# Nanobody design review: a bacterial DM13 domain-containing protein

Target, a bacterial DM13 domain-containing protein: MNCKTILASLTALVIAATSSIAQDSHKSGPFQGPKANKGSVTHTTQDGKSTLTLSDDFVPPQTPDPHWQVVDSNGKTYLLDRLMTKSQKVKKSIVVPEYVPDIAKVQIWCAFAETNLGEAAFDHPVK

Starting nanobody, numbered sequentially rather than by an antibody scheme: EVQLVESGGGVVQPGGSLRLSCAASGFTFSDYDMYWYRQAAGIERELIASILVDGFTLYVDSVKGRFTISRDNSENTMYLQMNSLRAEDTGLYYCAALDEKDLRFSEEDFYWGQGTLVTVSS

The predicted pose of the binder on its target:
């Protein structure tokens, strides 16, 4: 008579509880425009900080002096940081200043020619 | 050897017109974004007009509606048609070129011409 010892392996399933930090995130539609027409932008609010981040497939325009610019729900524009860093890399993420009340669109703005190179719109204004 | 040679500068009265040319050699002209800069006495060189490889043009506000940038890739030549000239347009005019494959605007990577003088005076 063979006694089979049943070893009950208690496999503790460690469900890694992903701690949701208080974060709100919204993705725009695609950029449309004459020189900035690829990719999208994501708005994230975390710890009261509003951030805009370009998608990996964003292609910067090869124009002089491109900037981030935002348009609020009332149509008011806010010129923000230069798009290109000192080392000529895309500044993929910016902090939105507190004086911007909400964001309906993100524009890539040519400050040299004072013209809109392309824009990405949110379905609803974000804050 | 890369060369950019400006021509067409001269003396003209206010309200007059000039056409500048920039003849390019030593690189594949159609692959380059092209620019006009001007330098008045005592100030830094300023960008005034751009024409990209696809023909897209950009102008500083002070010249919009008066100046027209163009290019002829078959002649390796860029042009600046300057109309309604003002005394403030007096200066040394430079052409410049940047390889569009650089994926960014950076003046330290430009090829530069030697300049052509435009004088607007009565």
């Amino acid at each position: 008579m063979n006694c089979k010892t049943i070893l009950a392996s208690l496999t503790a399933l460690v469900i890694a509880a992903t701690s949701s930090i208080a974060q709100d995130s919204h993705k725009s539609g695609p950029f449309q425009g004459p020189k900035a027409n690829k990719g999208s932008v994501t708005h994230t609010t975390q710890d009261g900080k509003s951030t805009l981040t370009l998608s990996d497939d964003f292609v910067p325009p090869q124009t002089p002096d491109p900037h981030w610019q935002v348009v609020d729900s009332n149509g008011k524009t806010y010129l923000l940081d230069r798009l290109m860093t000192k080392s000529q890399k895309v500044k993929k993420s910016i902090v939105v200043p507190e004086y911007v009340p909400d964001i309906a669109k993100v524009q890539i703005w040519c400050a040299f020619a004072e013209t809109n190179l392309g824009e990405a719109a949110f379905d609803h204004p974000v804050k | 050897e890369v060369q950019l040679v400006e021509s067409g500068g001269g003396v003209v009265q206010p309200g007059g017109s000039l056409r500048l040319s920039c003849a390019a050699s030593g690189f594949t002209f159609s692959d380059y974004d092209m620019y006009w800069y001007r330098q008045a006495a005592g100030i830094e060189r300023e960008l005034i007009a751009s024409i990209l490889v696809d023909g897209f043009t950009l102008y500083v506000d002070s010249v919009k509606g008066r100046f027209t940038i163009s290019r002829d890739n078959s002649e390796n030549t860029m042009y600046l048609q300057m109309n309604s000239l003002r005394a403030e347009d007096t200066g040394l005019y430079y052409c410049a070129a940047l390889d569009e494959k650089d994926l960014r605007f950076s003046e330290e990577d430009f090829y530069w011409g030697q300049g052509t003088l435009v004088t607007v005076s009565s």

All structures and effects on binding described here are inferred by computation, not observed in experiments.

## The CDR3 loop

The first design makes the substitution F105L in the nanobody and is strongly disfavored by the calculation. In the starting design, F105 rests against target T63 and P64; with leucine, the binder cannot be placed reliably. Leucine is still hydrophobic, so this patch probably needs the broad, flat face of an aromatic ring, a common partner for proline.

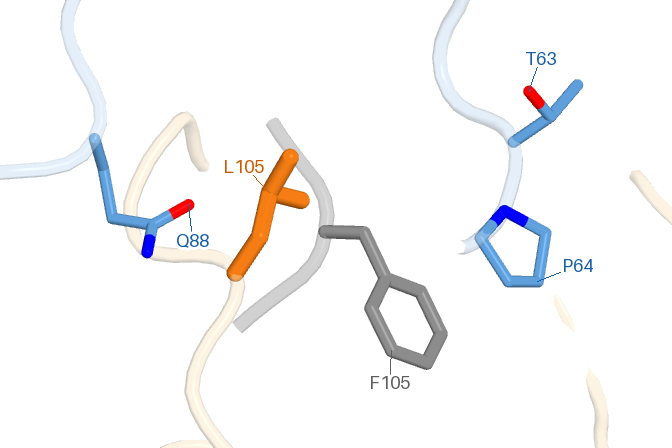
F105L overlaid on the earlier pose, with the old side chain gray, the new one orange and target T63, P64 and Q88 blue. These views use one predicted model apiece and draw its polar contacts as dashes; a bond that most other predictions lack is treated as absent in the text.

E100Y also gives a much poorer predicted binder than the start. The glutamate only grazes target Q62, yet the tyrosine variant has no dependable binding geometry. So light a contact does not explain the loss, though a bulky ring might disturb the loop.

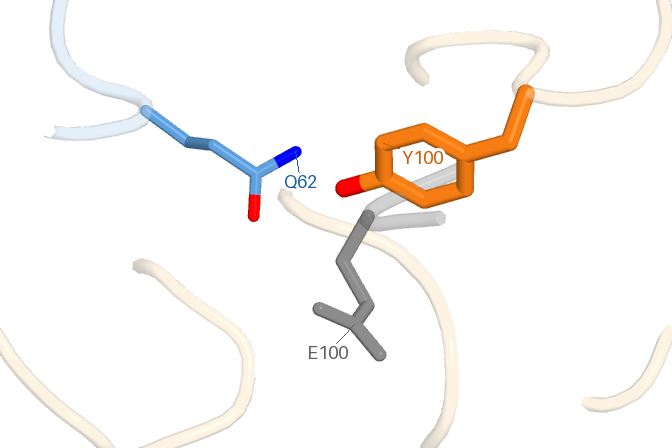
E100Y superimposed on the earlier pose, beside target Q62.

## CDR2 and CDR3 around target residues 60–64

With L58I, the modelled interface deteriorates sharply. Binder L58, in CDR2, nestles among target T63, C110, F112 and A113, whereas isoleucine leaves the complex uncertain. The two side chains are the same size and differ in where they branch, which suggests that this site selects for shape as well as hydrophobicity.

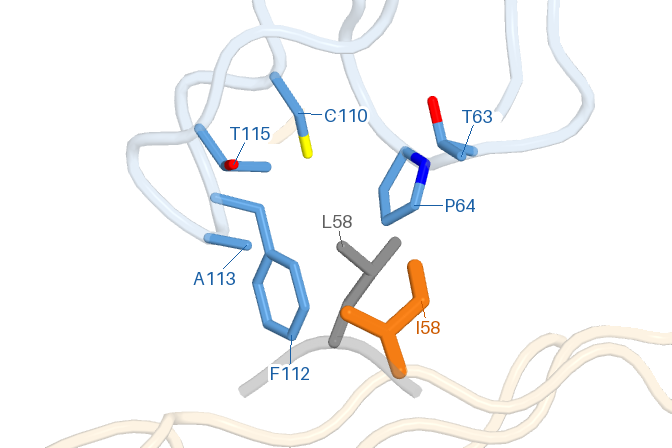
L58I among target T63, P64, C110, F112, A113 and T115.

The calculation heavily disfavors L103D in CDR3. Leucine brushes target P60 and Q62; aspartate keeps only the light touch on P60, and binder S106 loses its packing against target Q88. A charge that is costly to shield from water may shift this part of the loop.

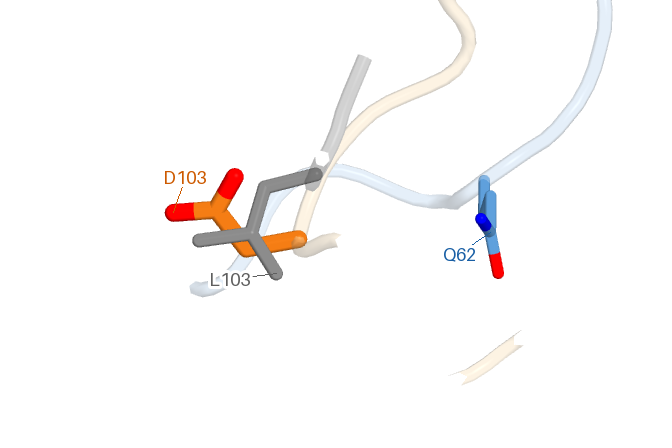
L103D next to target Q62.

S50I, in CDR2, is a poorer predicted binder. Serine scarcely reaches target P64 and F112, and isoleucine packs against both, but binder L58 loses target C110 and binder S106 loses target Q88. The larger side chain seems to gain its local contacts at the expense of the fit elsewhere.

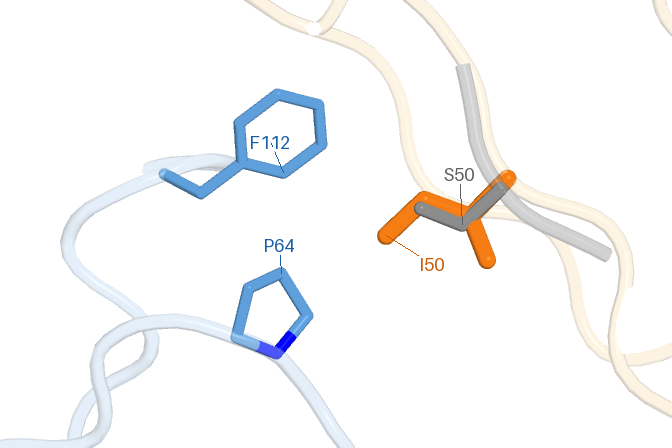
S50I facing target P64 and F112.

## The CDR2 and CDR3 flanks

F56E is strongly disfavored by the calculation. The CDR2 phenylalanine lies against target P34, K35 and L117, and the glutamate variant finds no reliable placement. Although an acid could in principle pair with that lysine, the patch appears to need nonpolar cover for its proline, its leucine and the lysine's hydrocarbon stem.

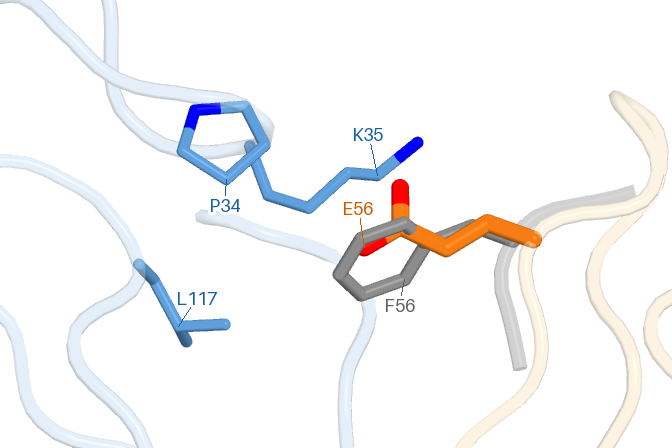
F56E overlaid on the earlier pose, with target P34, K35 and L117.

The modelled interface deteriorates with S106K in CDR3. Lysine packs against target Q88 just as serine does, and binder D102 gains a backbone hydrogen bond to target Q62. These contacts do not account for the decline; lysine's length or charge may be unsuitable here.

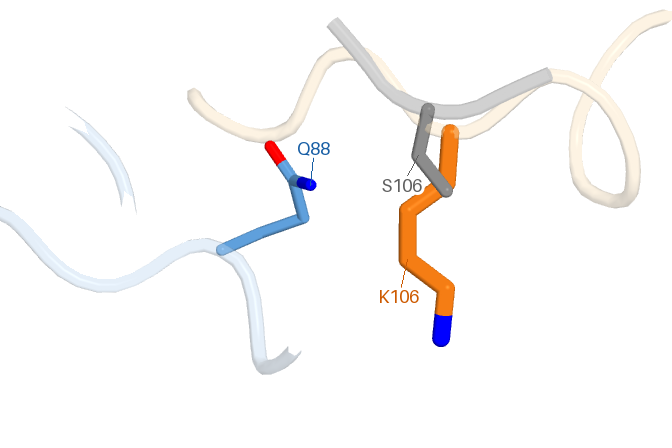
S106K beside target Q88.

R104D/F105K yields a far poorer predicted binder. Before the change, binder R104 leans on target Q88 and binder F105 covers target T63 and P64; afterward, the binding geometry is unresolved. Losing the ring is a plausible cause given F105L, but its effect cannot be separated from the charge reversal at 104.

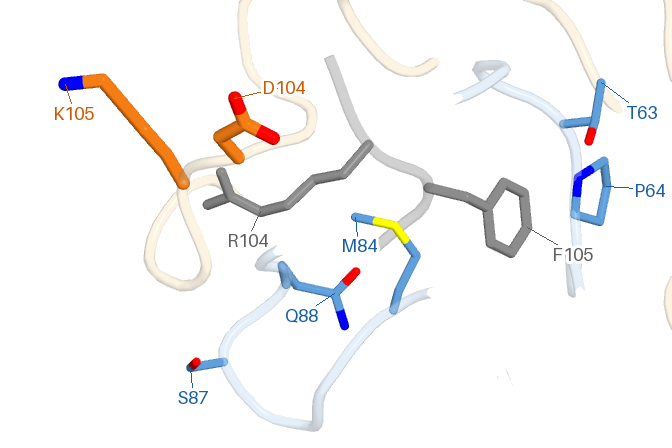
R104D/F105K superimposed on the earlier pose, with target T63, P64, M84, S87 and Q88.

In CDR2, S50Y makes the modelled interface much worse. Serine's faint contact with target P64 and F112 gives way to a complex that cannot be modelled with confidence. Together with the milder loss from isoleucine, this suggests that there is little spare room at position 50.

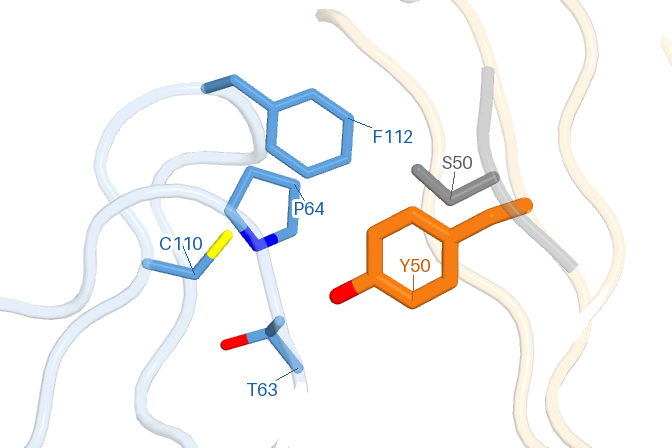
S50Y near target T63, P64, C110 and F112.

The calculation disfavors D54I by a wide margin. The CDR2 aspartate forms a salt bridge with target K35, which isoleucine cannot make, and the variant has no trustworthy docking arrangement. The charge pair probably helps to anchor this flank.

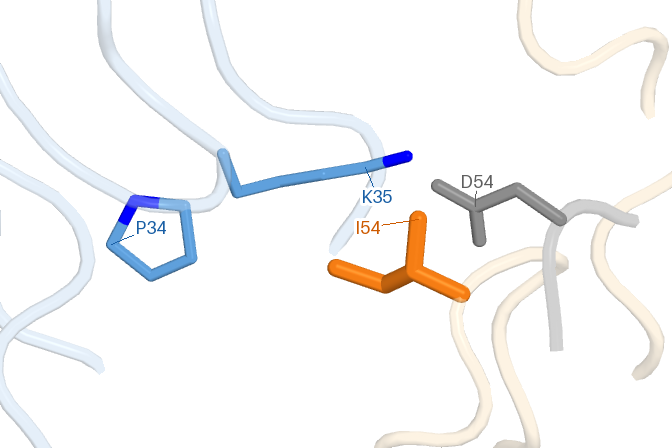
D54I alongside target P34 and K35.

## The target's Q62–Q88 surface and the F112 patch

E100T/R104Y is favored by the calculation and replaces the start as the working design. Threonine, like the glutamate before it, only skims target Q62. At binder position 104, arginine packs against target Q88 alone, while tyrosine also reaches P60 and M84. An aromatic ring suits those nonpolar side chains and may explain the gain, although neither substitution is tested alone.

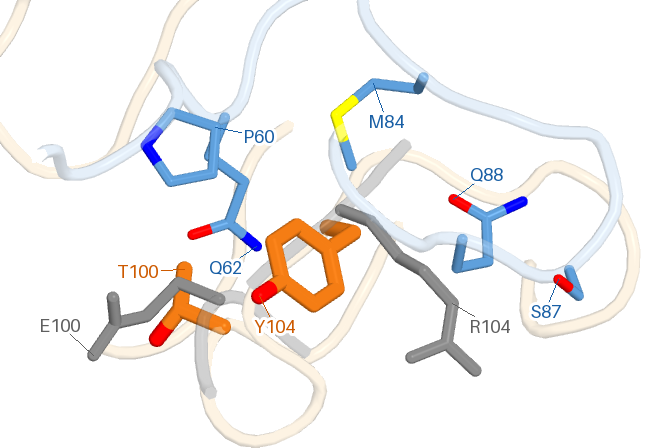
E100T/R104Y with target P60, Q62, M84, S87 and Q88.

Adding L58A to this working design produces a much poorer predicted binder. Leucine's packing against target T63, C110, F112 and A113 gives way to an uncertain complex. Alanine presumably leaves the site underfilled, which agrees with L58I in pointing to a close fit around leucine.

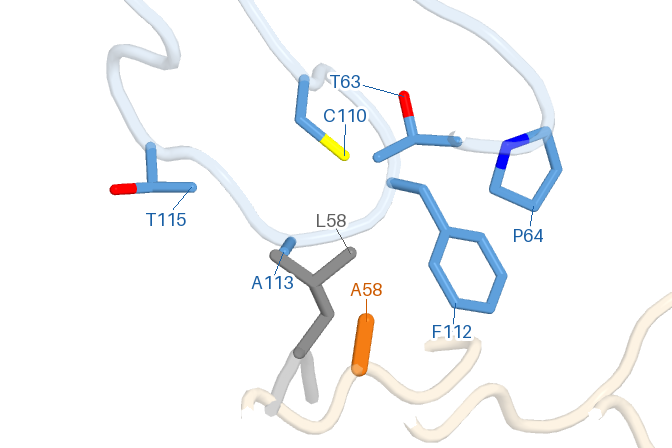
L58A among target T63, P64, C110, F112, A113 and T115.

With S106N the modelled interface improves, and the substitution is carried forward. In the working design, serine makes only marginal contact with target Q88, whereas asparagine packs against it. A modestly longer, neutral amide may suit the glutamine without bringing the length and charge of the lysine tried earlier.

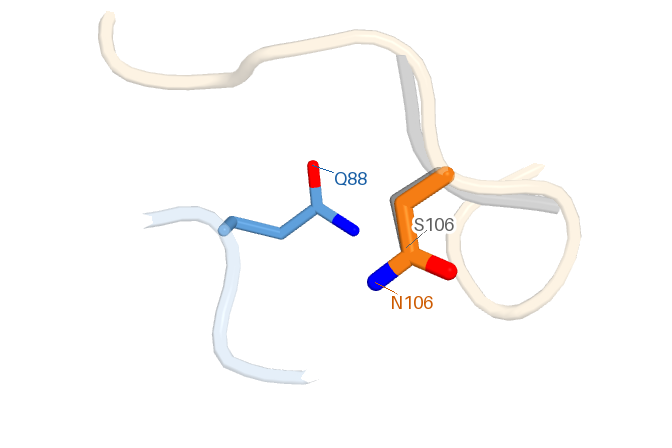
S106N beside target Q88.

L103G leaves predicted binding about the same and is not kept. Leucine and glycine both make only glancing contact with target Q62. Since the side chain appears dispensable here, the earlier loss with L103D more likely reflects the added aspartate than the missing leucine, though the two designs have different backgrounds.

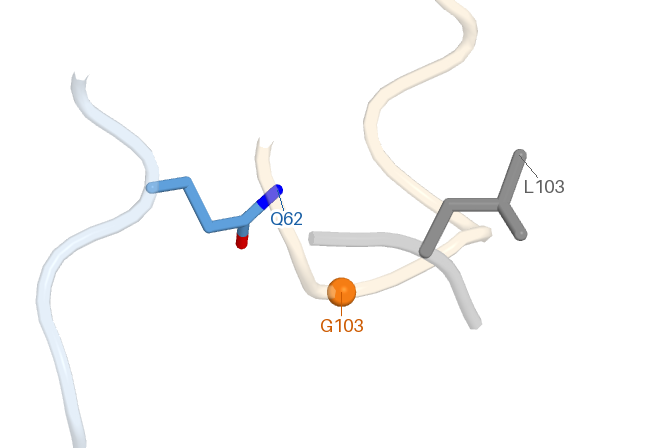
L103G next to target Q62.

S50T is a better predicted binder and joins E100T/R104Y/S106N in the working design. Threonine touches target P64 and F112 only lightly, as serine does, so its contacts offer no clear explanation. One extra methyl group with the hydroxyl retained may steady CDR2 without the crowding suspected for isoleucine and tyrosine.

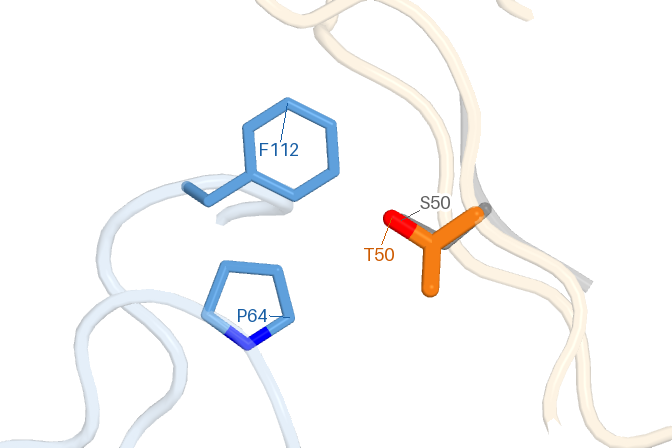
S50T facing target P64 and F112.

## CDR2 at target K35, and CDR3 at target Q62

The modelled interface deteriorates greatly with L52S/T100E. Binder L52 packs against target K35, which serine hardly reaches, and the backbone hydrogen bond that binder T100 now makes to target Q62 fades to a light touch with glutamate. The binder also loses the D54 salt bridge to target K35, L58 packing against target C110 and the L103 backbone hydrogen bond to target Q62.

New contacts with target Q62, through packing by binder L98 and a backbone hydrogen bond from binder D99, do not compensate. The pattern suggests a shift across both loops, for which neither substitution can be singled out.

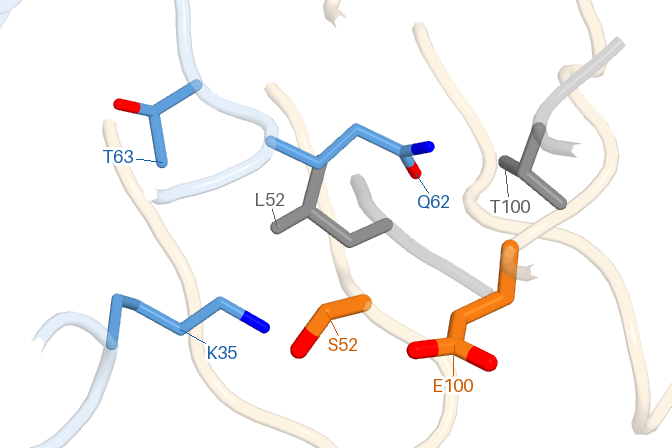
L52S/T100E with target K35, Q62 and T63.

L52I/N106F is strongly disfavored by the calculation. Isoleucine still lies against target K35, and phenylalanine against target Q88. The losses are elsewhere: binder L58 parts from target C110, while target Q62 loses both its backbone hydrogen bond with binder L103 and its packing with binder Y104. Altered branching at 52, added bulk at 106 or both may change how the binder sits.

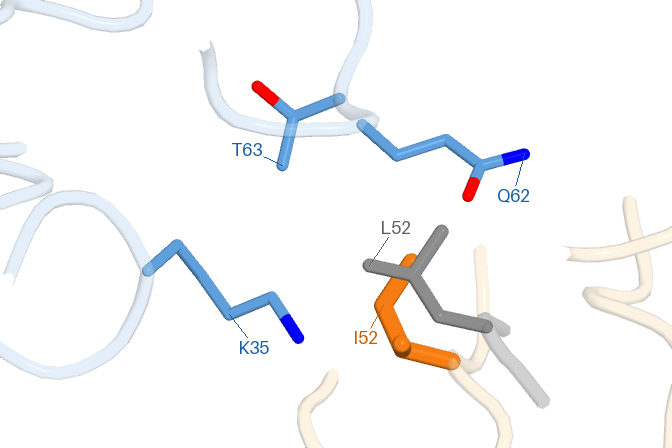
L52I near target K35, Q62 and T63.

L52N on its own is a far poorer predicted binder. Asparagine keeps leucine's packing against target K35, but binder L58 again loses target C110, and binder Y104 loses target Q62. This design isolates position 52 and suggests that leucine's shape and nonpolar surface help to seat the wider interface. The C110 contact disappears in every design that replaces this leucine.

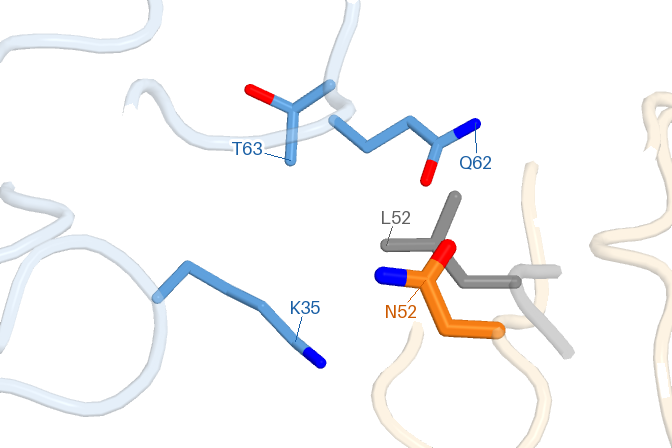
L52N near target K35, Q62 and T63.

## The whole interface

The best design overall carries S50T/E100T/R104Y/N106 in place of the starting S50, E100, R104 and S106. It is a far better predicted binder than the start, and its interface is modelled with confidence.

Its sequence: EVQLVESGGGVVQPGGSLRLSCAASGFTFSDYDMYWYRQAAGIERELIATILVDGFTLYVDSVKGRFTISRDNSENTMYLQMNSLRAEDTGLYYCAALDTKDLYFNEEDFYWGQGTLVTVSS

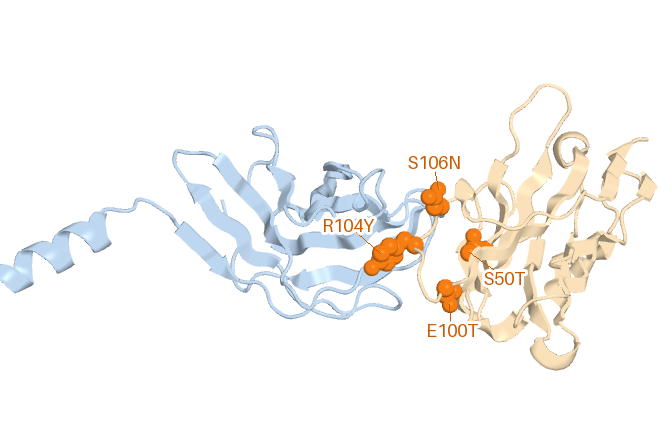
The final complex, with the target pale blue, the binder pale orange and side chains that differ from the start as orange spheres.

The predictions favor a closely fitted CDR2. Binder L58 fills the site formed by target T63, C110, F112 and A113. Around target K35, the preferred binder residues are leucine at 52, aspartate at 54 for the salt bridge, and phenylalanine at 56, which also covers target P34 and L117. Position 50 does best with a small hydroxyl-bearing residue, threonine ahead of serine. The framework adds contacts that no substitution tests: binder L47 and V60 pack against target F112, L47 also meets target P64, and binder K64 hydrogen-bonds to the backbone of target A113.

In CDR3, the predictions favor the aromatic F105 over target T63 and P64, and the neutral, polar N106 against target Q88. Binder T100 and Y104 are favored as a pair, with the tyrosine spanning target P60, Q62, M84 and Q88. Binder T100 and L103 make backbone hydrogen bonds to target Q62.

The calculations argue against replacing binder L52 or L58, removing the acid at 54 or the rings at 56 and 105, and introducing bulk at 50, tyrosine at 100, aspartate at 103 or lysine at 106. A new local contact is not enough to improve predicted binding: the favored designs keep both loops seated together.